# Designing a minibinder against a ferritin-like diiron protein

The target is a ferritin-like diiron domain-containing protein. Its site is a helical surface of acidic, hydrophobic, polar and basic residues.

Target sequence: MSLADSKTLENLKDAFAGESQANRRYLYFAQKADVEGYNDVATVFRSTAEGETGHAHGHLEFLEEVGDPATGEPMGSTSDNLKASIVGETHEYTDMYPGMARTAREEGFDEIADWFETLAKAEKSHAGRFQKALDSMD

Starting minibinder, 93 residues: STEERWDAIETADKAEARRLFKEFLYDLADAFGLDDDNEELLEFIDDNVSGINARRKARLLRSDPGFFEDLLIEEAGLSEDQAEAVVDIAFGR

The binder initially meets target residues between E111 and R129, using helices 4 and 5 and nearby loops. Each variant replaces binder residues in the parent, the best design so far. However believable, all structures and binding effects here are computed, not measured.

## 1. K to R at position 57

The binder's K57, in helix 4, rests against target T118. Provided R takes its place, the binder's hold is predicted to tighten, and this variant becomes the parent.

R57 forms a salt bridge with target D114, while binder N53 gains hydrogen bonds to D114 and the target's E111 backbone. Binder F67 loses contact with T118. Arginine's long, broad-tipped side chain probably reaches the acidic patch more easily, helping the nearby loop settle.

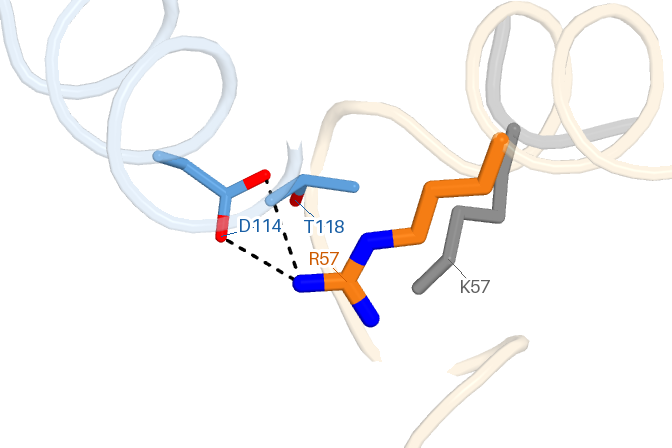
K to R at position 57, with the old side chain gray, the new one orange, and target D114 and T118 blue. Here and below, any dashes link polar atoms that lie close in one sampled model; the description keeps to bonds found in a majority of the models.

## 2. G to T at position 66

G66, in binder helix 5, hydrogen-bonds through its backbone to target R129. Checked in silico, the replacement looks like a major downgrade.

No reliable bound arrangement emerges, so there are no new contacts to interpret. This spot may need glycine's small size or backbone freedom.

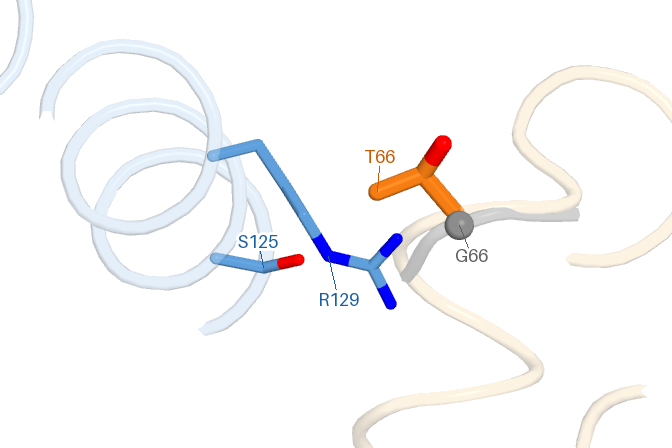
G to T at position 66, with target S125 and R129.

## 3. R to Y at position 56 and F to Q at position 67

In binder helix 4, R56 pairs with target E111 and leans on W115. In helix 5, F67 lies against target K121, A122 and S125. The replacements are modeled together, and they appear to impair binding severely.

The binder's placement becomes uncertain. Removing either a positive charge or an aromatic packing surface could be responsible, and their effects cannot be separated.

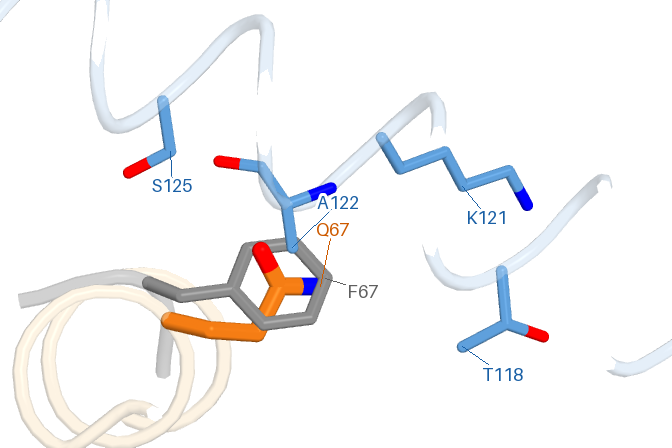
F to Q at position 67, with target T118, K121, A122 and S125.

## 4. D to N at position 70

The binder's D70, in helix 5, touches and hydrogen-bonds to target S125 and forms a salt bridge with R129. Introducing N is expected to lower binding sharply.

N70 keeps the S125 contacts, but the neutral amide cannot form the salt bridge. Binder E69 also loses its bridge to R129, although binder D64 gains one. Since the shape hardly changes, the negative charge at position 70 seems to be what matters.

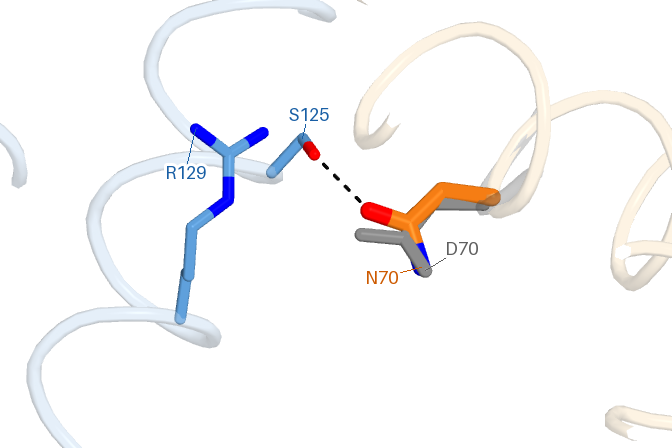
D to N at position 70, with target S125 and R129.

## 5. R to Q at position 57 and D to K at position 70

Binder R57 pairs with target D114, and binder D70 engages target S125 and R129. If these replacements go ahead, the parent is predicted to be much the better binder.

No dependable complex is obtained. Glutamine removes a charge suited to D114, and lysine brings positive charge to a basic region. Either or both may contribute.

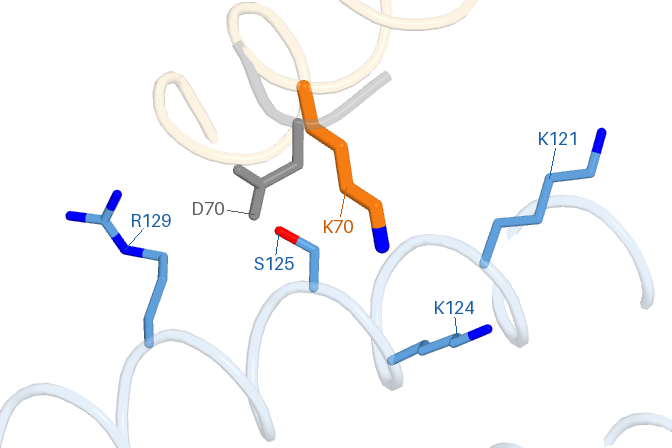
D to K at position 70, with target K121, K124, S125 and R129.

## 6. E to D at position 75

E75, in binder helix 5, forms a salt bridge with target K121. Think of this replacement as a large downgrade to predicted binding.

D75 only grazes K121. Farther away, binder R57 loses its bridge to target D114, and binder N53 trades its earlier hydrogen bonds for a different one to target E111. Aspartate keeps the charge but is one carbon shorter, suggesting that reach matters too.

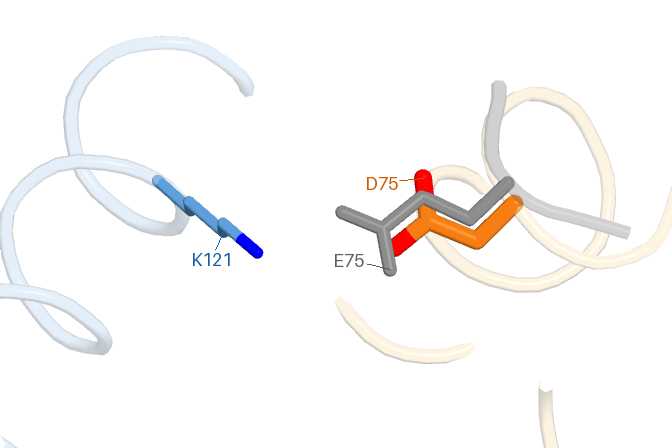
E to D at position 75, with target K121.

## 7. L to Q at position 71

The binder's L71, in helix 5, makes only marginal contact with target K121. With Q present, the modeled hold on the target loosens.

Q71 is just as peripheral, but the salt bridge from binder E75 to K121 disappears. Leucine may help position the helix so that this pair can meet.

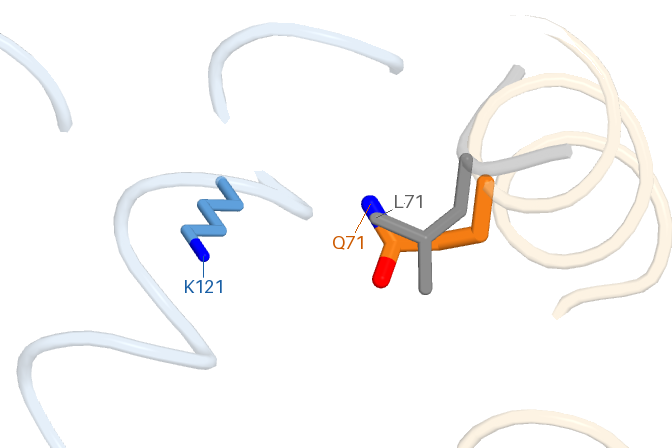
L to Q at position 71, with target K121.

## 8. D to R at position 70

In the parent, D70 hydrogen-bonds to target S125 and pairs with R129. On a computational check, R here looks like a steep downgrade.

The variant has no convincing docked position. Repulsion from R129 is a likely cause, consistent with the poor predictions for the other variants lacking this acid.

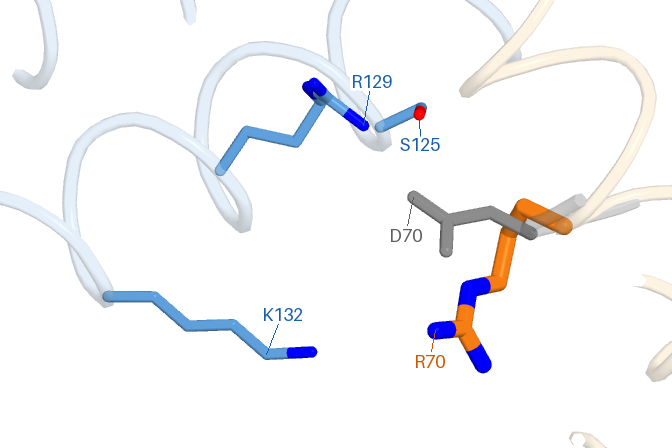
D to R at position 70, with target S125, R129 and K132.

## 9. D to R at position 64

D64, in the loop between binder helices 4 and 5, hydrogen-bonds to target H126. What is modeled here is arginine in that loop, and it appears to weaken binding greatly.

The complex is too uncertain to assign contacts. A long, positive side chain may be unable to reproduce the short acid's hydrogen bond, though size and charge change together.

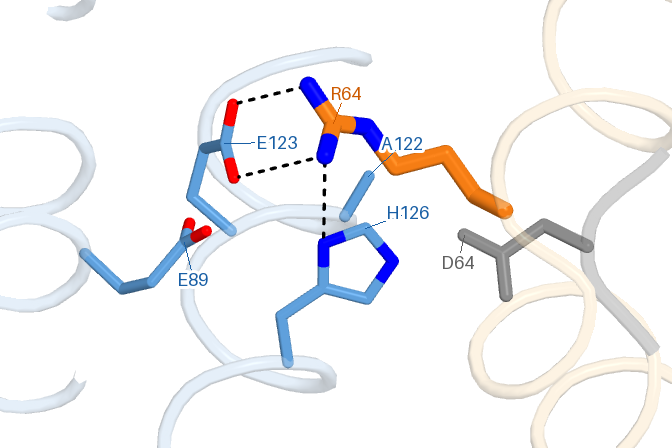
D to R at position 64, with target E89, A122, E123 and H126.

## 10. E to T at position 75

The parent's E75 pairs with target K121. Introducing T is predicted to reduce binding substantially.

T75 makes no lasting contact with the target, and binder N53 loses its hydrogen bonds to target E111 and D114. Threonine probably lacks both the length and the charge to engage K121.

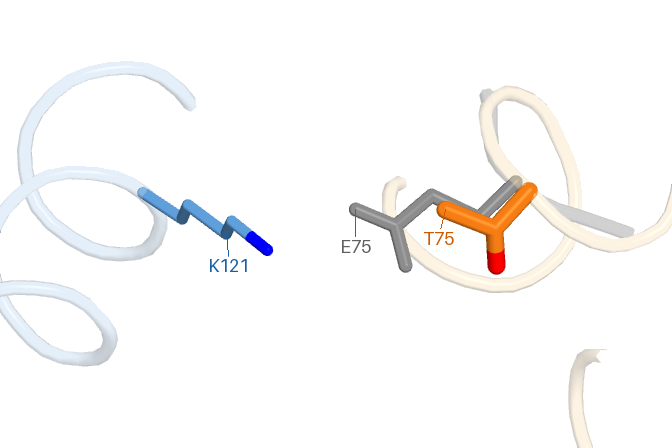
E to T at position 75, with target K121.

## 11. N to Y at position 53

The binder's loop residue N53 hydrogen-bonds to target D114 and the backbone of E111. If Y goes in, the parent is expected to remain the stronger binder by far.

Y53 lies against E111 without those hydrogen bonds. Salt bridges from binder K14 to E111 and binder R57 to D114 also vanish. The bulky ring seems a poor substitute for a compact amide in this polar network.

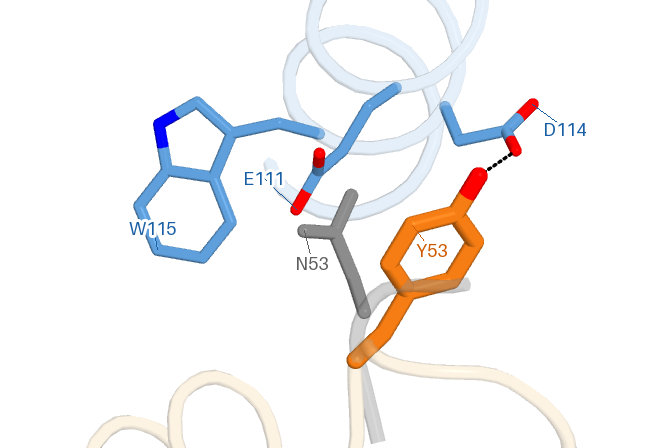
N to Y at position 53, with target E111, D114 and W115.

## 12. E to W at position 75

Binder E75 offers its carboxylate to target K121. Think of tryptophan here as a severe setback for computed binding.

W75 finds no stable partner on the target. Binder R57 gains a hydrogen bond to target T118, but binder I52 leaves target E111, and binder N53 loses its hydrogen bonds. Aromatic bulk apparently cannot stand in for the charge pair.

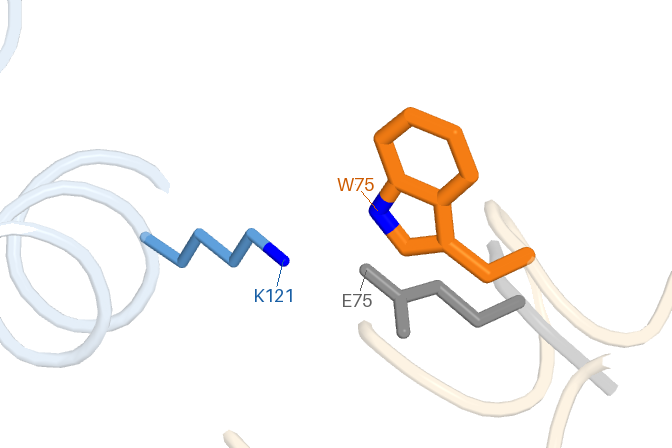
E to W at position 75, with target K121.

## 13. F to W at position 44 and N to F at position 48

F44 and N48 sit in binder helix 3, and neither touches the target consistently. Provided both replacements are present, the binder's hold is predicted to tighten. This variant becomes the parent, retaining R57.

W44 and F48 also stay off the interface, while R57 gains a hydrogen bond to target T118. The larger aromatic residues may alter the binder's internal packing, but the contacts do not clearly explain the gain, and neither replacement can be credited alone.

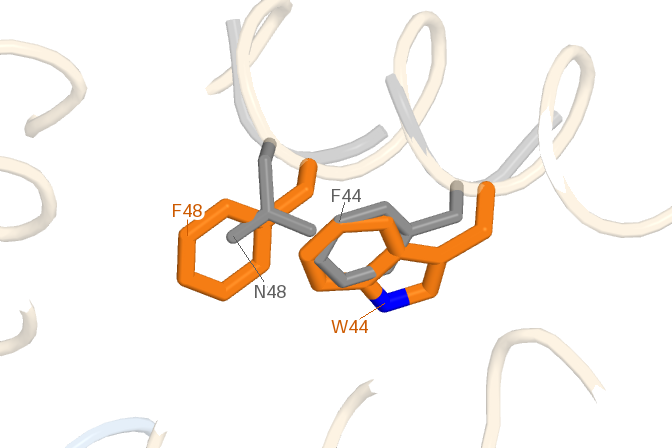
F to W at position 44 and N to F at position 48, with no target residue near enough to draw.

## 14. L to F at position 60 and G to Q at position 66

L60, in binder helix 4, rests on target W115, and the backbone of binder G66 bonds to target R129. Checked in silico, the pair looks like a large downgrade.

F60 touches target W115, T118 and L119, while Q66 keeps the backbone bond and also lies against R129. Binder F67 regains target T118, and binder I52 exchanges contact with target D114 for D110. Binder N53 swaps its earlier hydrogen bonds for a different one to target E111. The added bulk may displace this loop despite the extra packing, though neither replacement is isolated.

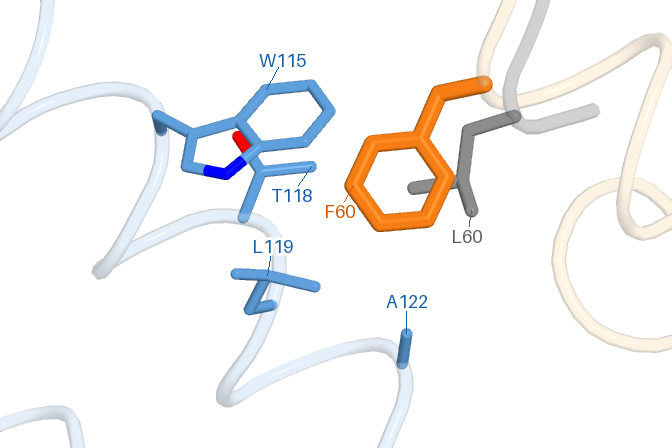
L to F at position 60, with target W115, T118, L119 and A122.

## 15. N to D at position 53 and E to N at position 80

Binder N53 bonds to target D114 and the E111 backbone, while E80, in binder helix 6, just brushes target K132. Modeled together, the replacements appear to impair binding.

D53 puts negative charge beside E111, and N80 has no persistent target contact. Binder R56 loses its bridge to E111, binder R57 loses its hydrogen bond to target T118, and binder I52 shifts from target D114 to D110. Repulsion at the acidic patch is plausible, but position 80 may contribute.

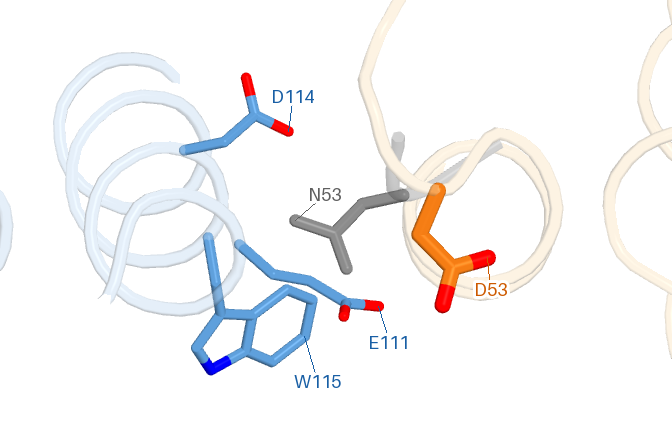
N to D at position 53, with target E111, D114 and W115.

## 16. I to P at position 52

The binder's loop residue I52 sits against target E111 and D114. Introducing P is predicted to raise binding, and the replacement is kept.

P52 touches the same residues. Binder N53 now also contacts target W115, and binder R57 settles against target T118, although it comes near the like charge of K121. Proline restricts the backbone and may hold the loop in a shape that suits the site.

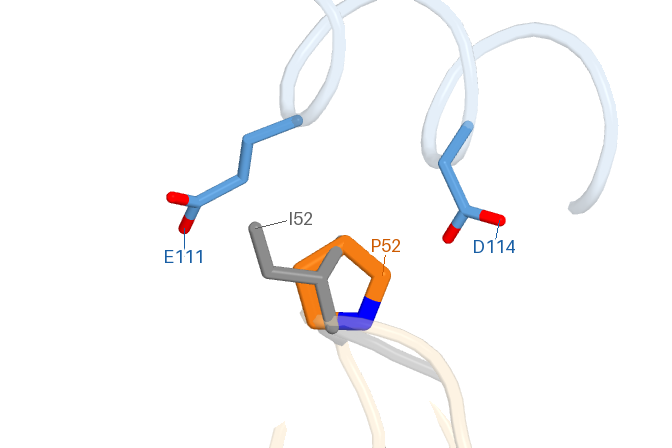
I to P at position 52, with target E111 and D114.

## The resulting design

Variant 16 is the best overall, with predicted binding far better than the start. It carries F to W at position 44, N to F at position 48, I to P at position 52 and K to R at position 57.

Final sequence: STEERWDAIETADKAEARRLFKEFLYDLADAFGLDDDNEELLEWIDDFVSGPNARRRARLLRSDPGFFEDLLIEEAGLSEDQAEAVVDIAFGR

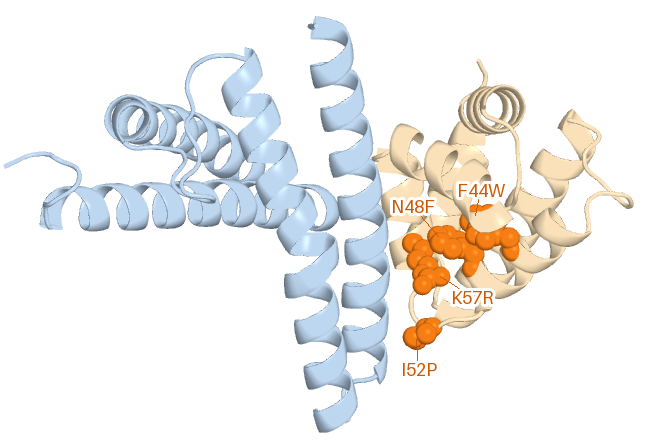
The whole final complex, with the target pale blue, the binder pale orange and side chains that differ from the start as orange spheres.

## What this target wants from a binder

At the target's acidic E111 and D114, the predictions favor positive charges and hydrogen-bond donors: binder K14, R56 and R57, with a compact, neutral N53 beside P52. In the middle, binder L60 supplies hydrophobic packing against target W115, and binder F67 covers target K121, A122 and S125.

Toward the basic end, the predictions favor acids on the binder. E69 and D70 meet target R129, D64 meets target H126, and position 75 appears to need glutamate's full reach to target K121. In supporting roles, they favor binder G66, L71 and the combination of W44 and F48.

They disfavor neutralizing or reversing the charge at binder position 70, arginine at 64, shortening or removing the acid at 75, and tyrosine or possibly an acid at 53. Extra packing is not expected to help when it disrupts the hydrogen bonds at the target's acidic patch.